# Tuning a minibinder against a single-stranded DNA-binding protein

The target is a single-stranded DNA-binding protein from Actinomycetota, one of a family that protects exposed DNA during replication and repair. The binding site spans several strands and neighbouring loops, mixing polar, charged and aromatic side chains.

Target sequence: MAGDTVITIIGNLTSDPELRFTPNGTPVANFTIASTPRTFNRSTSQFEDGDALFMRCTMWKEKGENVAESLKRGMRVIAQGRLRQRTYETRDGESRTVVELTVDEIGPSLSYATAKVTKTSRKAAADPWAAAPAAEGELVGAGASTDSEAPPF

The starting minibinder has 67 residues: HESEEERRRRRLRERAQAIIEALFRIRDRVKAFMKREGVEDSPELQQILPDIEKALAILFRLRDELQ

The predicted pose of the binder on its target:
């Protein structure tokens, strides 16, 4: 988007994502990522941890629901989104500036873990041909050579 | 057969995870105490939360590097 500052951040969730709904029913997930940079130490020829950066994140709509269902505190994630800065005044009259990330894409980091991905049922519910096999039995590779384009029966 | 170094790394990782979980519980208790007693605006008590977050960030790195 024109004028947006897009970044990628990698780090750990400091809490479980908090899912809320706006008055008109729009889902929103809030969470914080702690990112610890690695700094090269020329004296030791080794990388060291720097101070952690804590990024407040927001993810809207169905993606926010998927985050709340999929990600938990302590998990390492990779997120990409648009930075925003806002300034507000506290009750004591102090001016405070916060930087937040509106997340467009997020996923678990596989550097220290594995993951299993489940296709959301919302698409399956909209396709009457795909409604029956919610359990599984799909893409098991047992000779189902049409997995790439075949709908489940 | 697990080597001595592999065994040491596993134990350290498990201890780090246990401390992470304890810090989550402490953070929850601090927040609940502040809400129950109506002191959510206390600057002194609010300063504890960022320190817990910093400790968590350190422990996340330690745990992950021991895998």
């Amino acid at each position: 988007m024109a004028g947006d500052t897009v970044i990628t951040i990698i780090g750990n969730l400091t809490s479980d994502p908090e899912l809320r709904f706006t008055p008109n029913g729009t889902p929103v997930a809030n969470f914080t990522i702690a990112s610890t940079p690695r700094t090269f130490n020329r004296s030791t020829s080794q990388f060291e941890d720097g101070d952690a950066l804590f990024m407040r994140c927001t993810m809207w709509k169905e993606k926010g629901e998927n985050v709340a269902e999929s990600l938990k505190r302590g998990m390492r994630v990779i997120a990409q989104g648009r930075l925003r800065q806002r300034t507000y005044e506290t009750r004591d009259g102090e001016s405070r500036t916060v930087v937040e990330l509106t997340v467009d894409e997020i996923g678990p980091s596989l550097s220290y873990a594995t993951a299993k991905v489940t296709k959301t049922s919302r698409k399956a519910a909209a396709d009457p041909w795909a409604a029956a096999p919610a359990a599984e039995g799909e893409l098991v590779g047992a000779g189902a050579s049409t997995d790439s384009e075949a709908p489940p029966f | 057969h697990e080597s001595e170094e592999e065994r040491r790394r596993r134990r350290l990782r498990e201890r780090a995870q246990a401390i992470i979980e304890a810090l989550f519980r402490i953070r929850d208790r601090v927040k609940a105490f502040m809400k129950r007693e109506g002191v959510e605006d206390s600057p002194e008590l609010q300063q504890i939360l960022p320190d817990i977050e910093k400790a968590l960030a350190i422990l996340f790195r330690l745990r992950d590097e021991l895998q």

All structures and binding effects here are computed, and would need experiments to confirm them. Each trial mutates the best binder so far, called the working design, and is compared with it.

## The two helices and their connecting loop

In trial 1, the complex carrying F24P/D41L is predicted to be far less stable. Originally, binder Phe24 in the first helix rests against target Arg73, while Asp41 in the binder's loop forms a salt bridge with target Arg91. The variant cannot be placed reliably. Proline may distort the helix and leucine cannot keep the bridge, so either could be responsible.

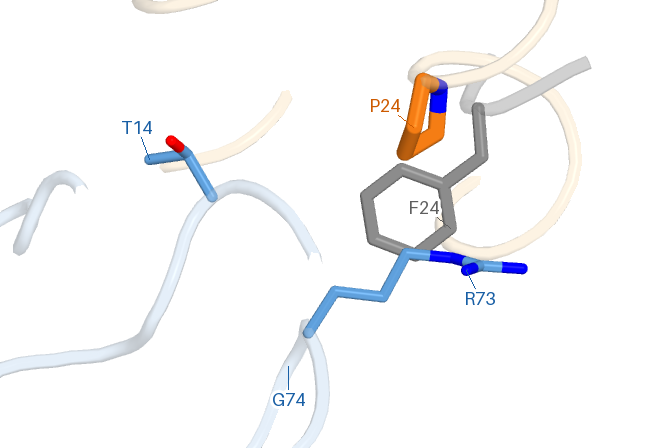
F24P beside target Thr14, Arg73 and Gly74, with the old side chain gray, the new one orange and target residues blue. Dashes in these pictures mark polar contacts in a single prediction; some don't hold up in repeat predictions, and the text doesn't count them.

For F24Y/L56Y, trial 2, computed binding is much lower. The mutations add a hydroxyl to the ring lying on target Arg73 and enlarge binder Leu56, which only grazes target Thr14. Crowding is plausible, but there is no dependable pose to show it.

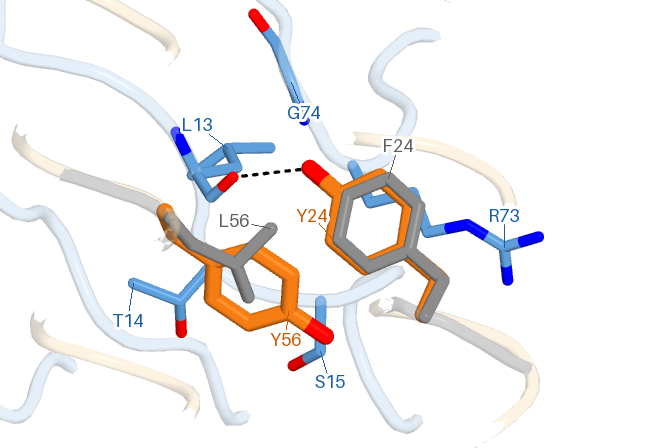
F24Y/L56Y near target Thr14, Ser15 and Arg73.

Trial 3, E53K/R61K, is modelled as strongly affinity-lowering, and its placement is uncertain. In the second helix, binder Glu53 had touched target Phe54, while binder Arg61 met target Thr36 and paired with target Asp49. Reversing the charge at 53 may suit this arginine-rich site poorly, and lysine may not reproduce arginine's broad contacts.

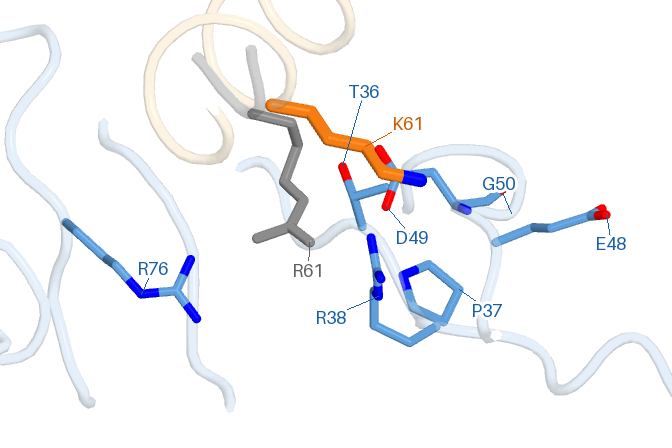
R61K, overlaid on the earlier pose, near target Thr36, Arg38 and Asp49.

Should the binder carry I20L/F24W, as in trial 4, its affinity is expected to rise. Binder Trp24 keeps the contact with target Arg73, reaches target Gly74 and hydrogen-bonds to the backbone of target Thr14, although binder Asp28 loses its salt bridge to that arginine. Tryptophan's larger ring and NH donor probably help, but Leu20, with no lasting target contact, could contribute indirectly. Both mutations enter the working design.

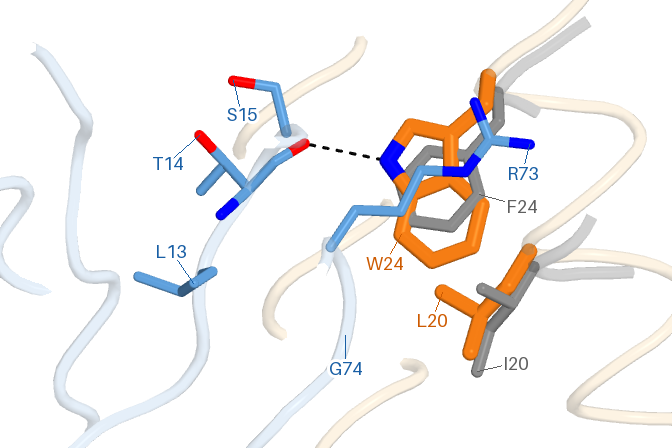
I20L/F24W with target Thr14, Arg73 and Gly74.

In trial 5, A57L/E65Q is predicted to reduce affinity sharply. Binder Leu57 keeps alanine's contact with target Phe54 and adds target Ala34, but binder Gln65 gives up a salt bridge to target Arg38. Binder Asp41 also loses its bridge to target Arg91, and binder Phe60 its contact with target Leu13. The extra packing apparently cannot repay these losses.

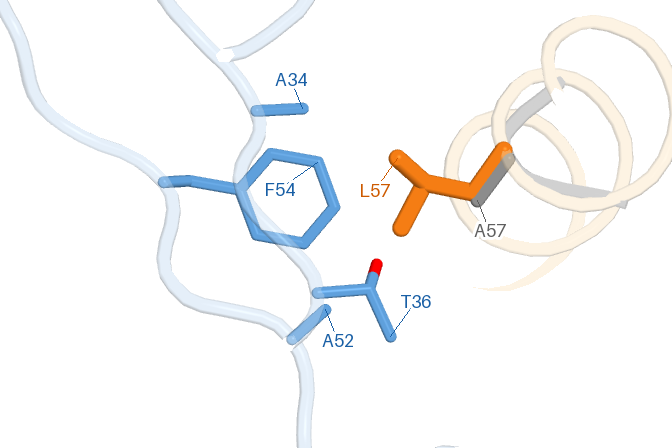
A57L near target Ala34 and Phe54, with the old binder overlaid on the new pose.

## Around target Gly74 and Phe54

Carrying W24F/F60R in trial 6, the modelled complex appears far less stable and has no clear arrangement. Reverting binder Trp24 removes its hydrogen-bond donor. Meanwhile, a flexible, charged chain replaces binder Phe60, whose ring had covered target Asn12, Leu13, Thr14 and Gly74. Both changes may weaken the same patch.

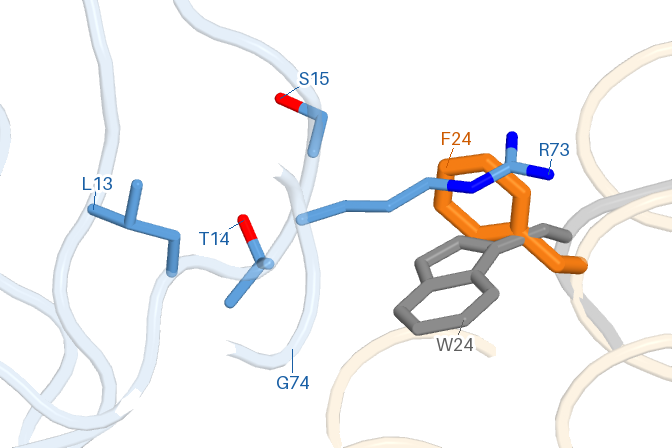
W24F, overlaid on the earlier pose, beside target Thr14, Arg73 and Gly74.

For F60W alone, trial 7, predicted binding is much lower, and no trustworthy pose emerges. Aromatic character is therefore not enough at binder position 60. The surface between target Asn12 and Gly74 seems to fit phenylalanine more closely than the bulkier indole.

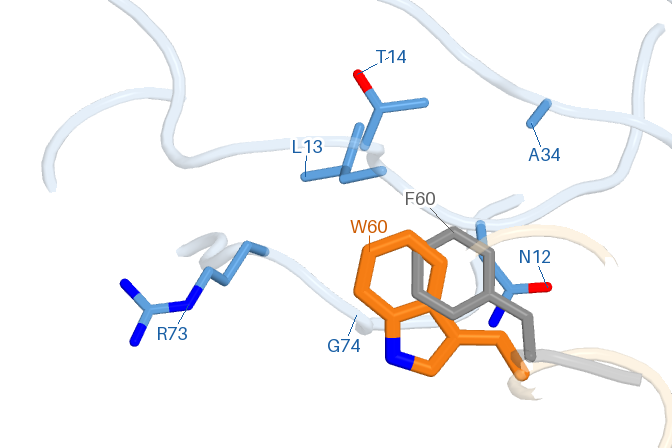
F60W among target Asn12, Leu13, Thr14 and Gly74.

Trial 8, P50F/L62I, is computed to be affinity-enhancing. Binder Pro50 had no lasting target contact, whereas the new ring lies against target Phe54. Binder position 62 stays out of contact. The gain could come from the packing, from relieving the helix of a proline, or indirectly from isoleucine. Both mutations are carried forward.

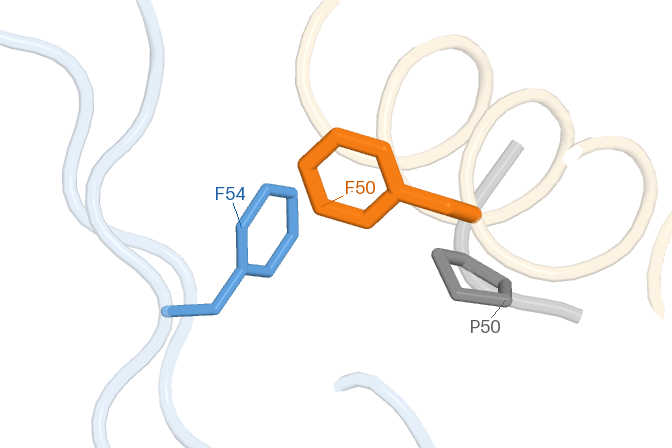
P50F beside target Phe54.

## Around target Thr14

With R27K/F60W, trial 9, affinity is expected to fall steeply, and the binder has no reliable placement. Lysine replaces binder Arg27, which had hydrogen-bonded to the backbone of target Thr14. Since F60W was already damaging alone, the result says little about lysine except that it offers no rescue.

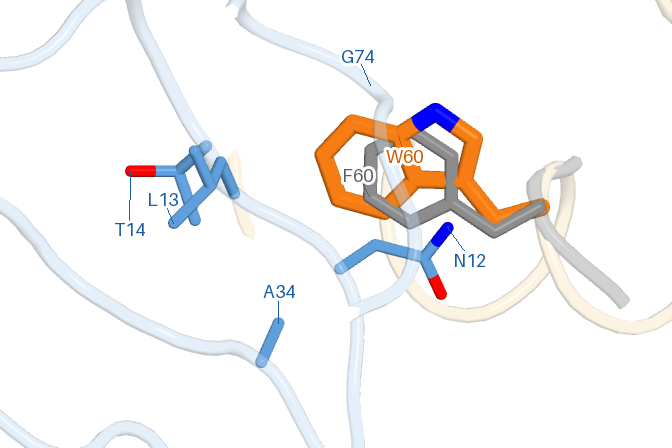
F60W with target Asn12, Thr14, Ala34 and Gly74.

In trial 10, W24Q/E65W is predicted to reduce affinity greatly, leaving the pose unresolved. Glutamine can donate a hydrogen bond but lacks the broad face that binder Trp24 lays over target Arg73 and Gly74. Binder Glu65, by now paired with target Arg76 and touching target Tyr112, loses its charge. Either loss could matter.

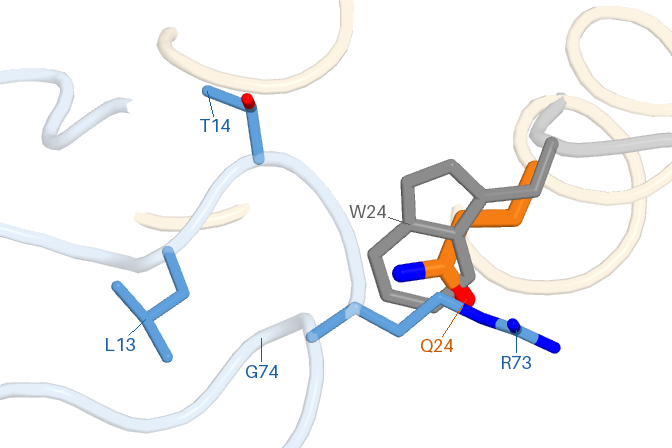
W24Q near target Thr14, Arg73 and Gly74.

Carrying D41E/F60H in trial 11, the computed complex looks far less stable, with no well-defined geometry. Glutamate retains the charge that binder Asp41 offered target Arg91. That makes the smaller, more polar ring at binder position 60 the likelier cause, though the two are not separated.

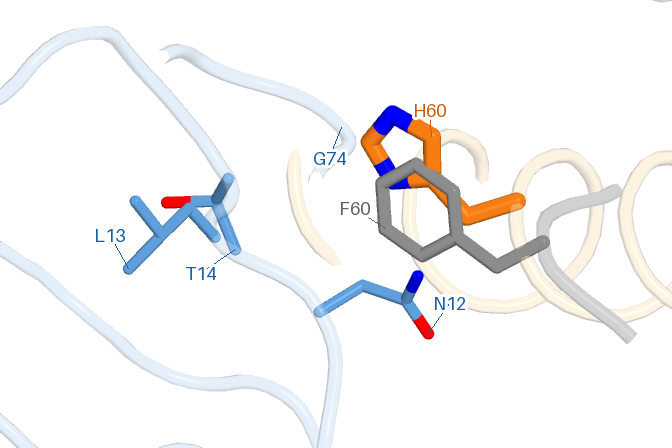
F60H against target Asn12, Leu13, Thr14 and Gly74.

For R27S, trial 12, predicted binding is higher. Binder Ser27 loses arginine's hydrogen bond to target Thr14 and makes no persistent contact of its own. Elsewhere, binder Asp28 regains its salt bridge with target Arg73, and binder Glu53 gains packing against target Thr14 and a bridge to target Arg56. Removing a long, positive side chain may let these acids settle against their partners. Ser27 joins the working design.

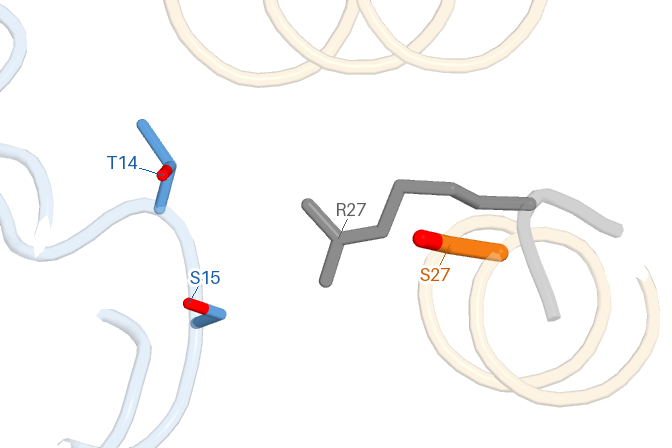
R27S near target Thr14 and Ser15.

## The second helix across the target's strands

Trial 13, E53V/R63H, is modelled as affinity-lowering. Binder Val53 still touches target Thr14 and Phe54, but loses glutamate's hydrogen bond to that threonine and its bridge to target Arg56. Binder His63 drops arginine's hydrogen bond to the backbone of target Gly74. The binder shifts, and new contacts, including a bridge from its Glu65 to target Arg38, seem insufficient to compensate.

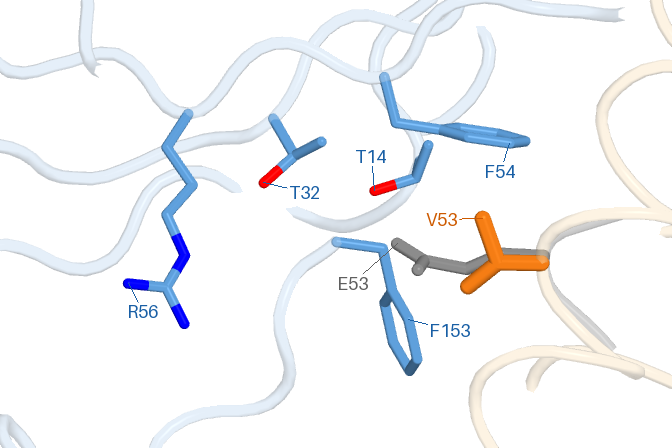
E53V among target Thr14, Phe54 and Arg56.

Should the binder carry F50D/A57Y, as in trial 14, its affinity is expected to fall. Binder Tyr57 extends beyond target Phe54 to target Ala34, Thr36 and Ala52, hydrogen-bonding to the threonine. Binder Asp50 loses the ring contact with target Phe54 and merely brushes target Arg56. Bulk at 57 or aspartate's poor helix propensity may outweigh the added contacts.

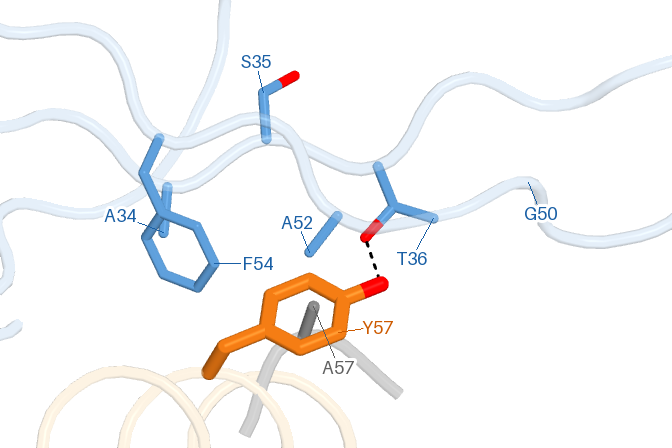
A57Y with target Ala34, Thr36, Ala52 and Phe54.

In trial 15, L56H is predicted to reduce affinity. Binder Leu56 now sits against target Thr14, which histidine scarcely reaches. A branched, nonpolar side chain probably matches threonine's methyl group better than a polar ring does.

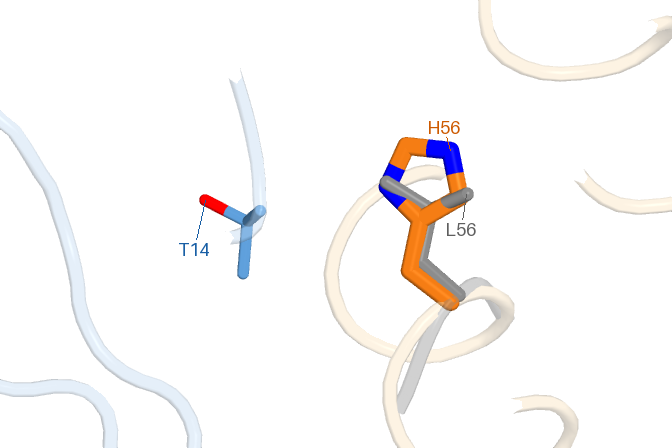
L56H beside target Thr14.

Carrying F50E in trial 16, the modelled complex appears about as stable as before, and the working design keeps Phe50. Glutamate abandons the contact with target Phe54 at little apparent cost. This suggests that the gain in trial 8 owed more to removing proline, or to L62I, than to aromatic packing.

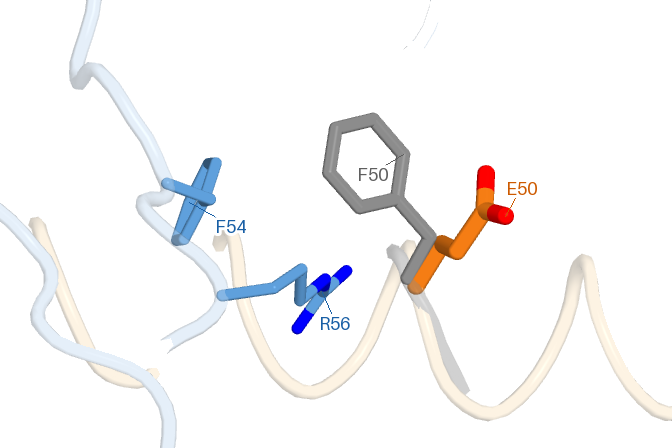
F50E near target Phe54 and Arg56.

## The patch at target Asn12 and Leu13

For W24P/F60N, trial 17, computed binding is far lower, with no credible pose. Both binder rings that cover target Gly74 disappear. Proline may also disturb the first helix, while asparagine offers little nonpolar surface.

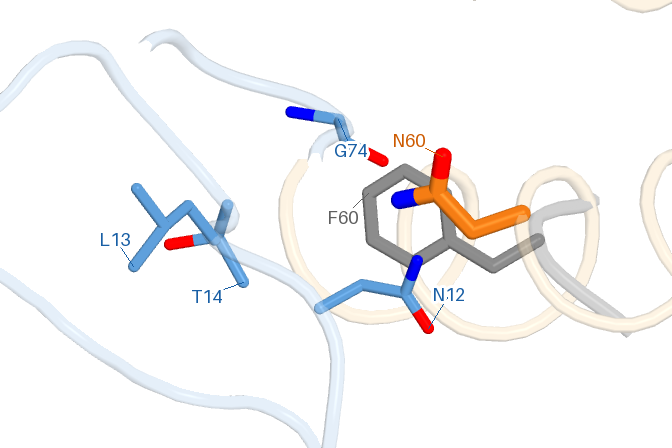
F60N, overlaid on the earlier pose, near target Asn12, Leu13 and Gly74.

Trial 18, K54L/F60Y, is predicted to be strongly affinity-lowering. Binder Leu54 touches target Phe54 just as lysine did. Binder Tyr60 gains a hydrogen bond to the backbone of target Leu13 but leaves target Thr14, which also loses its hydrogen bond with binder Trp24 and its packing with binder Leu56. Accommodating the hydroxyl may unsettle the whole patch, although K54L could share the blame.

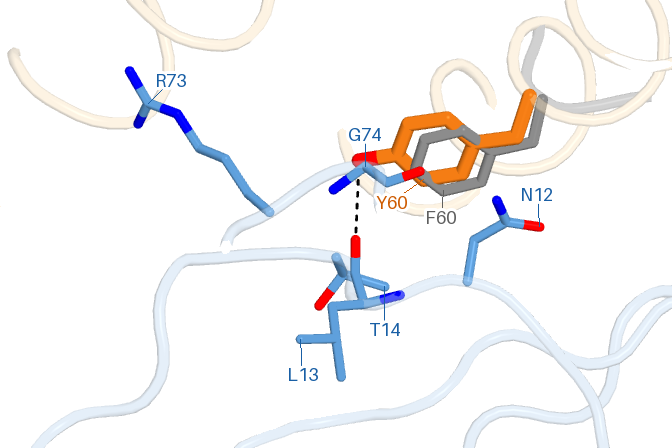
F60Y among target Asn12, Leu13, Thr14 and Gly74.

With K31R/F60G, trial 19, affinity is expected to drop sharply, and the binder cannot be positioned with confidence. Binder Lys31 only skimmed target Ser15, and arginine keeps its charge. Glycine seems the likelier cause, since it removes the ring at 60 and tends to loosen helices.

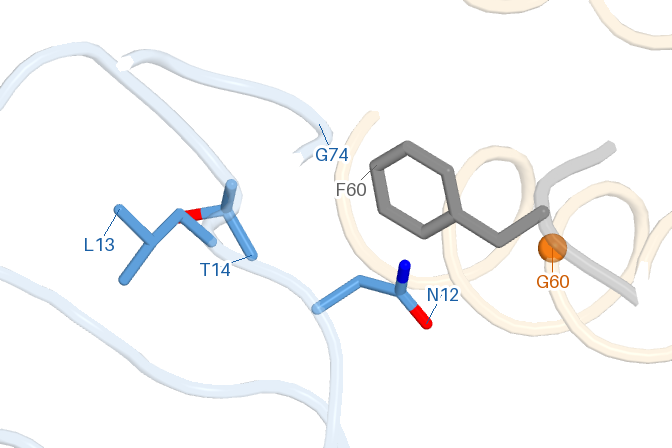
F60G facing target Asn12, Leu13, Thr14 and Gly74.

## The interface as a whole

The best design comes from trial 12. It carries I20L/F24W/R27S/P50F/L62I, has a confidently modelled interface, and is predicted to bind far better than the starting minibinder.

Final sequence: HESEEERRRRRLRERAQAILEALWRISDRVKAFMKREGVEDSPELQQILFDIEKALAILFRIRDELQ

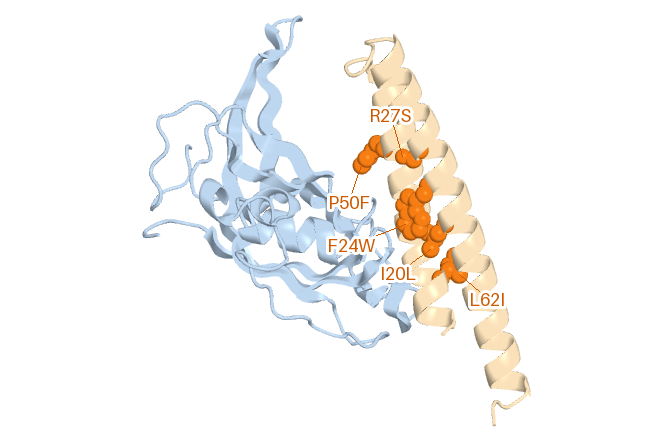
The final complex, with the target pale blue, the binder pale orange and side chains that differ from the start as orange spheres.

The predictions favor two binder rings around target Thr14 and Gly74: tryptophan at 24, combining packing with a hydrogen bond to the backbone, and phenylalanine at 60. Every variant replacing Phe60 fares far worse, though only tryptophan is tested alone. Nearby on the binder, leucine is preferred to histidine at 56, and small serine to arginine at 27.

Around this core, the favored design pairs binder Asp28, Glu53 and Arg61 with target Arg73, Arg56 and Asp49, respectively, while binder Arg63 hydrogen-bonds to the backbone of target Gly74. Binder position 50 accepts either phenylalanine or glutamate.

On the less certain evidence of paired mutations, the predictions discourage proline at binder position 24, enlarging binder Ala57, and removing the acid at 53. A new contact appears to be worth little when it displaces the packing and hydrogen bonds already gathered around target Thr14.